Scientist: How does a small protein grip an exposed strand that mixes acidic side chains with a tryptophan and an arginine? That is the problem posed by this secreted protein from Halobacteria.

The target sequence is MERRDVLGTACSFVVAAVADCLSDQDEIGMSDSVPTEITNWEATRDLAQDAVPASDEPPRITVDGDSTVVVEGYIIYPSGNCDELVISPDRTEYDPEDGSLSVWVGYIRDQEPGEDCSIPESSTPYQVRVSFDDGVPDTVTALEYGSHGEREATKP

The starting design, a 77-residue minibinder, is QNLFPGFGDFASTRRLARRYPDPDRLLAAIRARARAMPRYRVEAEIRRRGGRLWLYLYVYDRRRGRRSLAAIRLPPQ

Folding the sequences together gives this model.
């Protein structure tokens, strides 16, 4: 912006239509369409415990800005060495026909026969952020599978 | 959207992908920047998912003890 440097801005293009003038021009300014695809996925763990729901509560679902869904929680799993904590984009699914996003955070038992589960119960606060090409889904379901079973939150 | 503050400008990950459209050069550039910032341990890989390439970044902030994972869709090749 000075900008223009834009170059970079500008980038080029994908963006070129960045601002996507189309919607501005049409007055149809519709903002209730659902996204077509996920463009970015991020997760962080070991953040402050007081920034997320308690371990006995469902995950919290919020929207950040125009196009990002945020899922936050605190997961407890039975053993730090016999259980694999799974916080992965491979467990996030978006169905554009339904406008529905599903985010799963949980553990999978990964114990070899005879293995001692020497690391005890382990836990972490977590945040997952899922960004889209346009807007946010109509429905978000967050599933958390921890030591005490499954918890679910849904945002209409 | 900064996964790891101090690792340079992170809005810049997409800018790096534009500068280095070849995935191997992109990974090399990320790894070179990570070596210049000893506070962070950074692992990077590119996976194909759904017909598109995605950059996976695994970042450990040694000072805060904080781990992050990002998966960023790359432009069409």

Colleague: The binder's third strand pairs with that strand through backbone hydrogen bonds to target Thr39, Trp41, Ala43 and Arg45. All structures and outcomes here come from computer prediction, not measurement. Each trial makes substitutions in the binder and is compared with the running best.

Scientist: On the third strand, Ala70 grazes target Trp41 and Glu42, and Ile72 grazes target Thr39 and Asn40. Do Ala70 to Gly and Ile72 to Val damage the interface?

Colleague: Yes, predicted binding suffers, and no reliable pose emerges. Glycine's flexibility may loosen the pairing strand, though either substitution could be responsible.

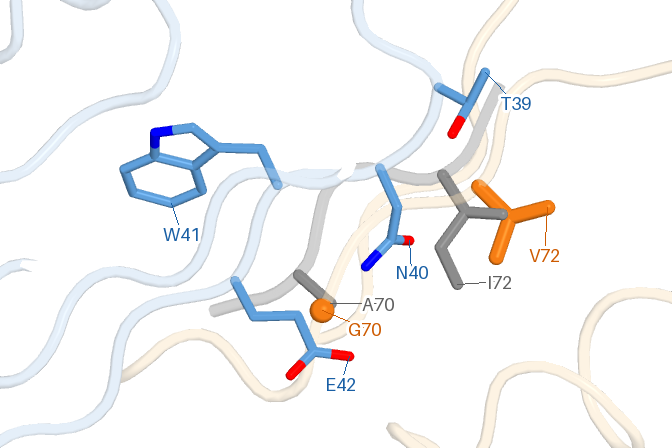
Ala70 to Gly and Ile72 to Val near target Thr39 to Glu42, with old side chains gray, new ones orange and target residues blue. In every panel, a dashed line is a polar contact in that particular model; the discussion ignores those that don't recur across predictions.

Scientist: Trp54, on the second strand, rests against target Ile38 and Thr39. Does binding rise with Trp54 to His plus Ile72 to Thr?

Colleague: No, it is predicted to fall, and the placement is uncertain. Both replacements are smaller and more polar, so lost nonpolar surface is a plausible cause.

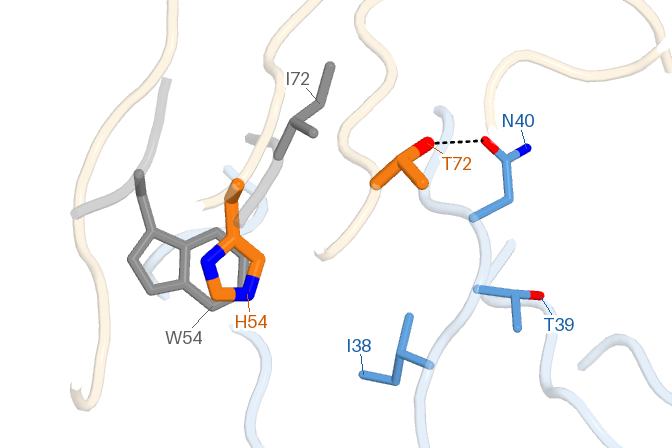
Trp54 to His and Ile72 to Thr beside target Ile38, Thr39 and Asn40.

Scientist: Arg49, on the first strand, contacts target Pro89 and hydrogen-bonds to its backbone. Arg67, on the third, forms a salt bridge with target Asp46 but lies near the like-charged target Arg45. How does binding shift with Arg49 to Tyr and Arg67 to Asn?

Colleague: It probably stays about level. In a shifted pose, Tyr49 makes no lasting contact, while Asn67 keeps the backbone pairing and adds hydrogen bonds to target Thr44 and Arg45. Binder Arg64 takes over the bridge to target Asp46. Gains and losses may cancel, and the starting design remains the running best.

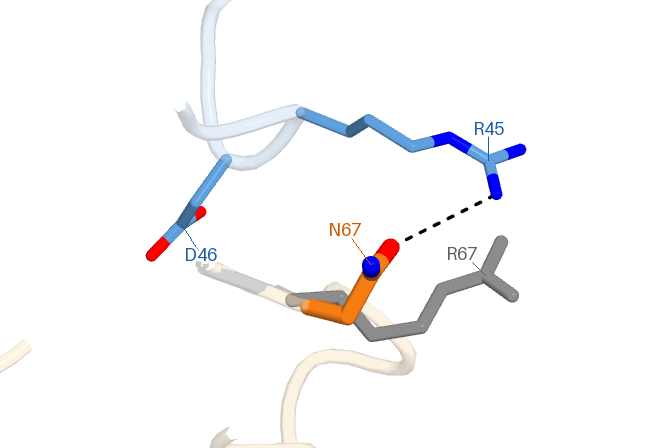
Arg67 to Asn beside target Arg45 and Asp46.

Scientist: Ser68, on the third strand, hydrogen-bonds to target Thr44. Would Ser68 to Thr, with Arg49 to Lys at the target Pro89 contact, mature affinity?

Colleague: No, predicted affinity erodes. Both substitutions are conservative, and without a dependable pose the contacts cannot explain the loss.

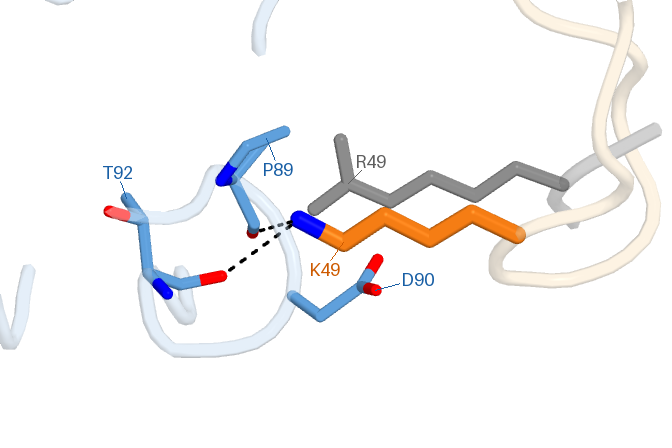
Arg49 to Lys near target Pro89, Asp90 and Thr92.

Scientist: Along the same strand, Arg66 leans on target Thr44, and Leu69 lies against target Trp41 while pairing with target Ala43. Do Arg66 to Tyr and Leu69 to Met harm the interface?

Colleague: No, predicted binding roughly holds, although the pose is too uncertain to interpret. Neither is kept.

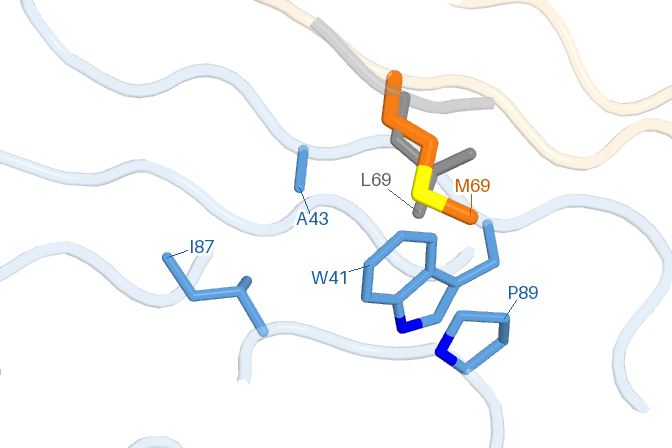
Leu69 to Met near target Trp41, Ala43, Ile87 and Pro89.

Scientist: Ala71 pairs with target Trp41 and touches target Pro89, and Arg67 still sits by target Arg45 and Asp46. Does binding rise with Arg67 to Glu and Ala71 to Leu?

Colleague: Yes, it is predicted to rise, making this the running best. Glu67 forms a salt bridge with target Arg45, despite the nearby negative charge of target Asp46. Leu71 packs against both target Trp41 and Pro89. Charge matching and added nonpolar contact may each help, even though the pose moves and binder Arg49 lets go of target Pro89.

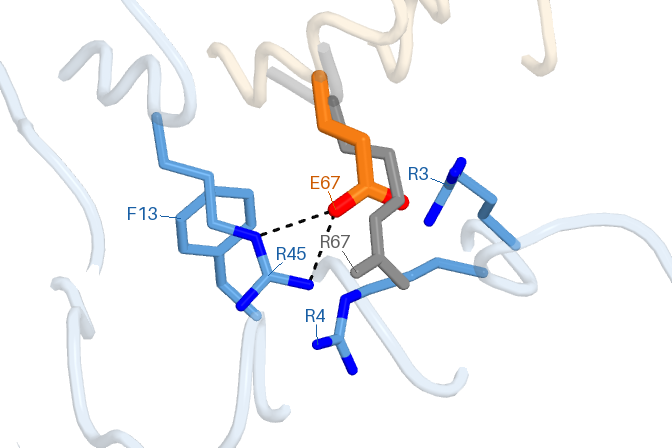
Arg67 to Glu near target Phe13 and Arg45, with the old binder laid onto the new pose.

Scientist: Binder Glu43, on the first strand, brushes target Glu2 and Val6, and Ser68 retains its hydrogen bond to target Thr44. What happens with Glu43 to Arg and Ser68 to Pro?

Colleague: Binding likely weakens sharply, with no trustworthy pose. Proline lacks an amide hydrogen and restricts the backbone, so it may disrupt the strand. The charge reversal could also contribute.

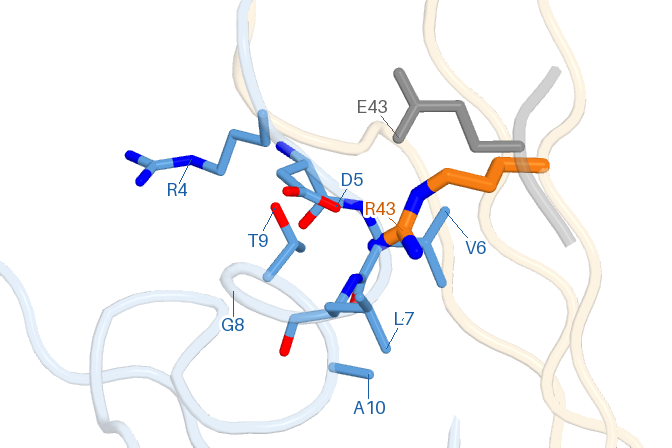
Binder Glu43 to Arg beside target Arg4 to Ala10, laid onto the earlier pose.

Scientist: Tyr56, on the second strand, now has no stable target contact. Arg73, on the third, packs against target Glu37 and Thr39, forming a salt bridge with the former and pairing with the latter. Are Tyr56 to Val and Arg73 to His affinity-maturing?

Colleague: No, modelled affinity declines and the pose is unresolved. Histidine is shorter and mostly neutral, so it probably cannot sustain that salt bridge, though removing the tyrosine ring may matter too.

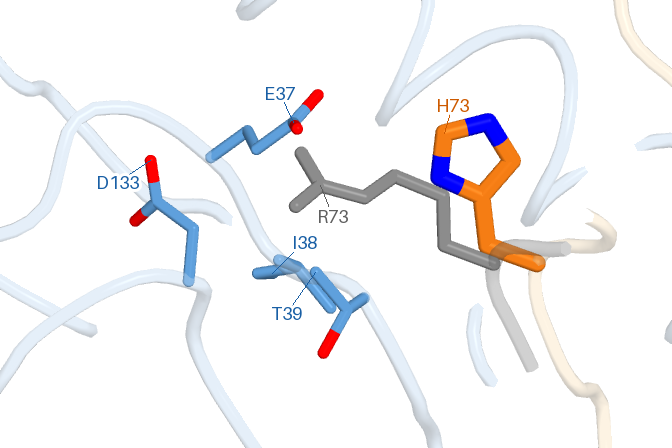
Arg73 to His near target Glu37, Ile38 and Thr39.

Scientist: Neither Tyr58, on the second strand, nor Arg62, in a loop, touches the target consistently. Do Tyr58 to Asn and Arg62 to Met damage the interface?

Colleague: Yes, binding likely suffers. The pose shifts, but neither new residue makes steady contact, so the contacts leave this unexplained.

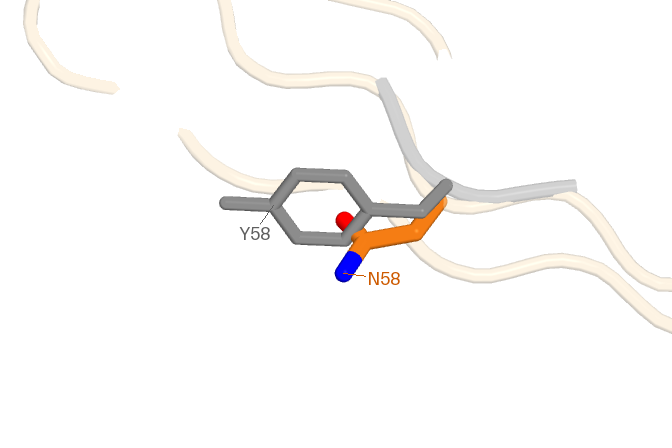
Tyr58 to Asn, with no target residue close enough to draw.

Scientist: Leu69 now nestles against target Phe13 and Trp41, and Ala70 against target Glu42. Does binding increase with Leu69 to Asp and Ala70 to Arg?

Colleague: No, it is predicted to drop steeply, with no convincing pose. Placing a carboxylate against aromatic rings is probably costly, and arginine may crowd the spot that alanine fills.

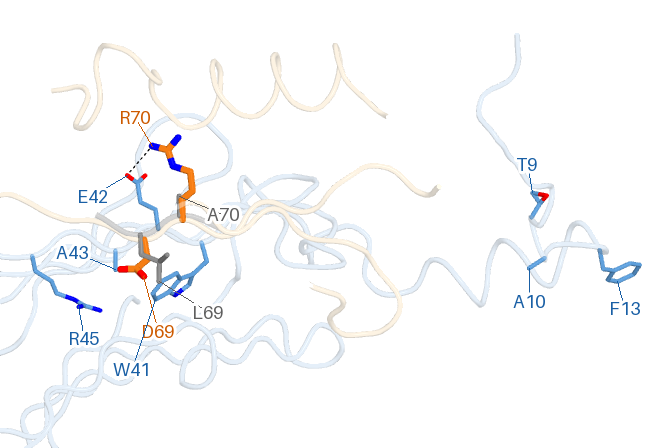
Leu69 to Asp and Ala70 to Arg near target Phe13, Trp41, Glu42 and Ala43.

Scientist: Loop residues Phe7 and Met37 have no persistent target contacts, while Glu67 bridges to target Arg45 beside target Asp46. How does binding respond to Phe7 to Ser, Met37 to Gln and Glu67 to His?

Colleague: It probably strengthens, and all three enter the running best. His67 still pairs with and packs against target Arg45, giving up the salt bridge but escaping the like charge of target Asp46. A mostly neutral ring may suit these oppositely charged neighbors. However, the pose shifts and binder Arg49 gains a bridge to target Asp20. Ser7 and Gln37 make no steady contact but could act indirectly.

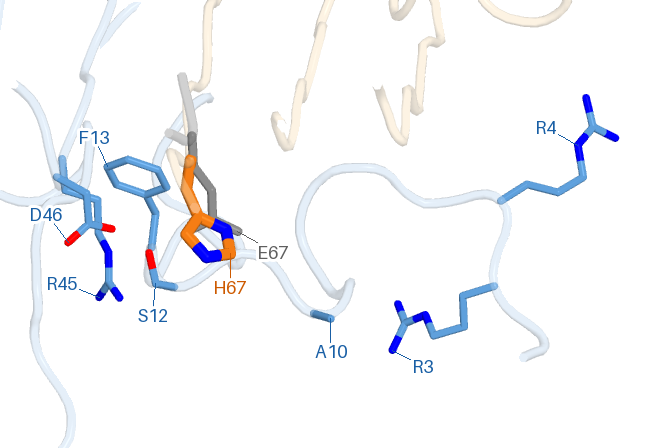
Glu67 to His near target Phe13, Arg45 and Asp46.

Scientist: Arg14, on the first helix, forms a salt bridge with target Glu42, and Leu57, on the second strand, skims target Val6. Would Arg14 to Asn and Leu57 to Val mature affinity?

Colleague: Yes, predicted affinity improves, and both are carried forward. Asn14 hydrogen-bonds to target Asn40, while Val57 has no lasting target contact. An exposed salt bridge may be worth little, or valine may steady the binder's sheet.

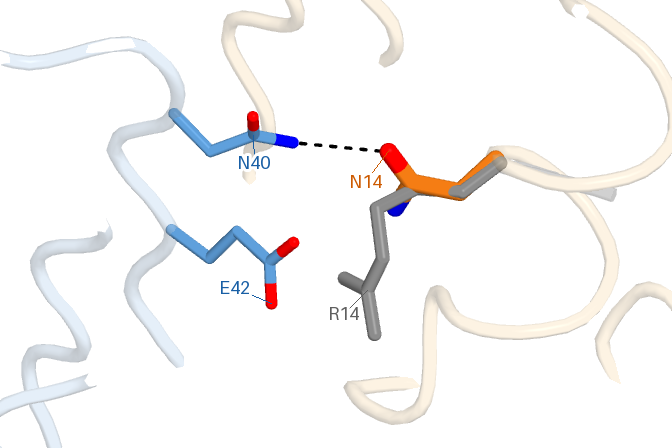
Arg14 to Asn beside target Asn40 and Glu42.

Scientist: Binder Glu43 now lies against target Val6. His67 contacts target Cys11, Phe13 and Arg45, hydrogen-bonding to the last. Do Glu43 to Arg and His67 to Arg hurt the interface?

Colleague: Yes, binding is expected to suffer badly. In an altered pose, binder Arg43 loses its target contact. Arg67 regains the bridge to target Asp46, but loses the histidine's packing and again faces target Arg45. Repulsion is plausible, though Glu43 to Arg has now featured in two large predicted losses.

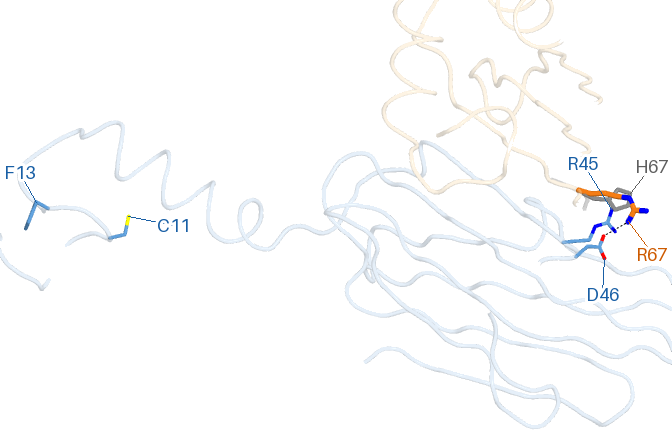
His67 to Arg near target Cys11, Phe13, Arg45 and Asp46.

Scientist: Leu69 packs against target Phe13 and Trp41, and Leu71 against target Val18, Trp41 and Pro89. Does binding rise with Leu69 to Met and Leu71 to Phe?

Colleague: Yes, it rises in the prediction, giving a new running best. The pose shifts, with Met69 against target Trp41 and both backbone pairings intact. Phe71 shows no steady side-chain packing, so the contacts do not explain the gain. Met69 appeared earlier in a level result, suggesting that context matters.

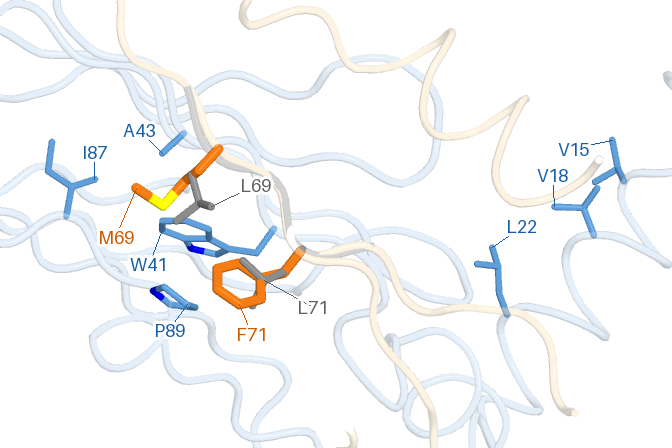
Leu69 to Met and Leu71 to Phe near target Val18, Trp41, Ala43 and Pro89.

Scientist: Arg49 now only grazes target Asp90, while Arg73 retains its contacts with target Glu37 and Thr39. How does binding change with Arg49 to His and Arg73 to Ala?

Colleague: It likely weakens. His49 just brushes target Val15. Ala73 holds on to target Thr39 but loses target Glu37, which binder Arg52 bridges instead. That substitute may be inadequate, which would fit the earlier predicted loss with His73, though neither trial isolates this position.

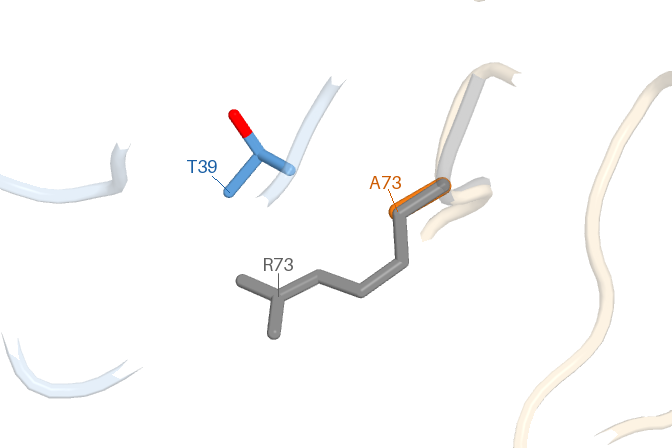
Arg73 to Ala beside target Thr39, with the old binder laid onto the new pose.

Scientist: Gly8, in a loop, lightly touches target Thr44, and Phe71 pairs with target Trp41. Are Gly8 to Met and Phe71 to Ile affinity-maturing?

Colleague: No, computed affinity erodes severely, and no clear pose remains. The loop may need glycine's flexibility, or isoleucine's branch near the backbone may fit poorly where alanine, leucine and phenylalanine are accommodated.

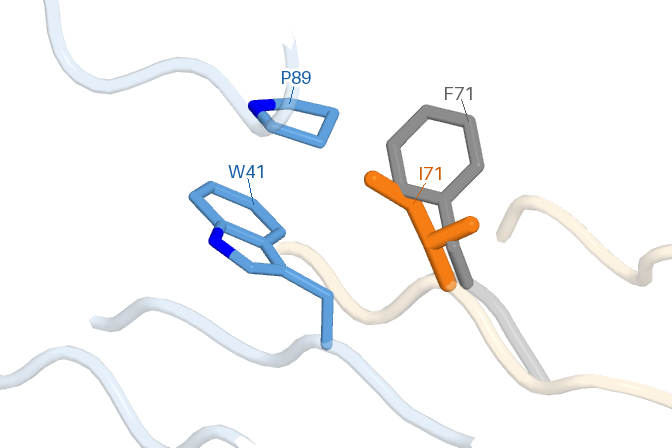
Phe71 to Ile near target Trp41 and Pro89, laid onto the earlier pose.

Scientist: Which design comes out best overall?

Colleague: The one carrying Ser7, Asn14, Gln37, Val57, His67, Met69 and Phe71. It is predicted to bind far better than the start, with a confidently modelled interface.

Its sequence is QNLFPGSGDFASTNRLARRYPDPDRLLAAIRARARAQPRYRVEAEIRRRGGRLWLYVYVYDRRRGRHSMAFIRLPPQ

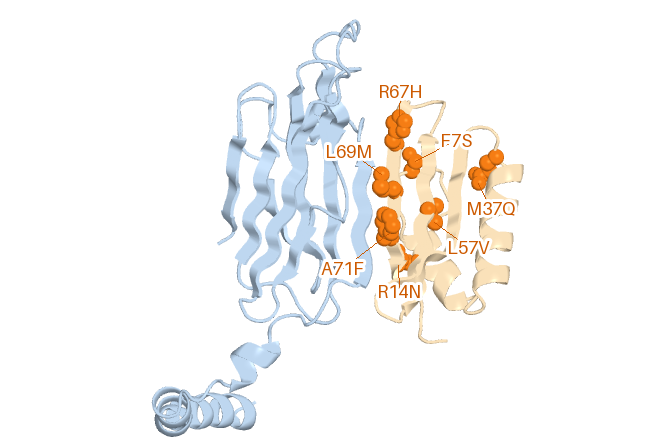
The final complex, with the target pale blue, the binder pale orange and side chains that differ from the start as orange spheres.

Scientist: So what does this target want from a binder?

Colleague: The predictions favor an intact strand, with binder positions 67, 69, 71 and 73 pairing with target Arg45, Ala43, Trp41 and Thr39. They favor histidine at 67, nonpolar methionine and phenylalanine at 69 and 71, and arginine at 73 to reach target Glu37. Around these, binder Ser68 and Arg66 cover target Thr44, Ala70 and Phe10 meet target Glu42, and Trp54 rests on target Thr39.

They disfavor proline or glycine within the pairing strand, charges at 69 and 70, arginine at 43 or 67, shorter side chains at 54 or 73, and methionine at 8 combined with isoleucine at 71. Since every trial combines substitutions, each single-position preference remains an inference.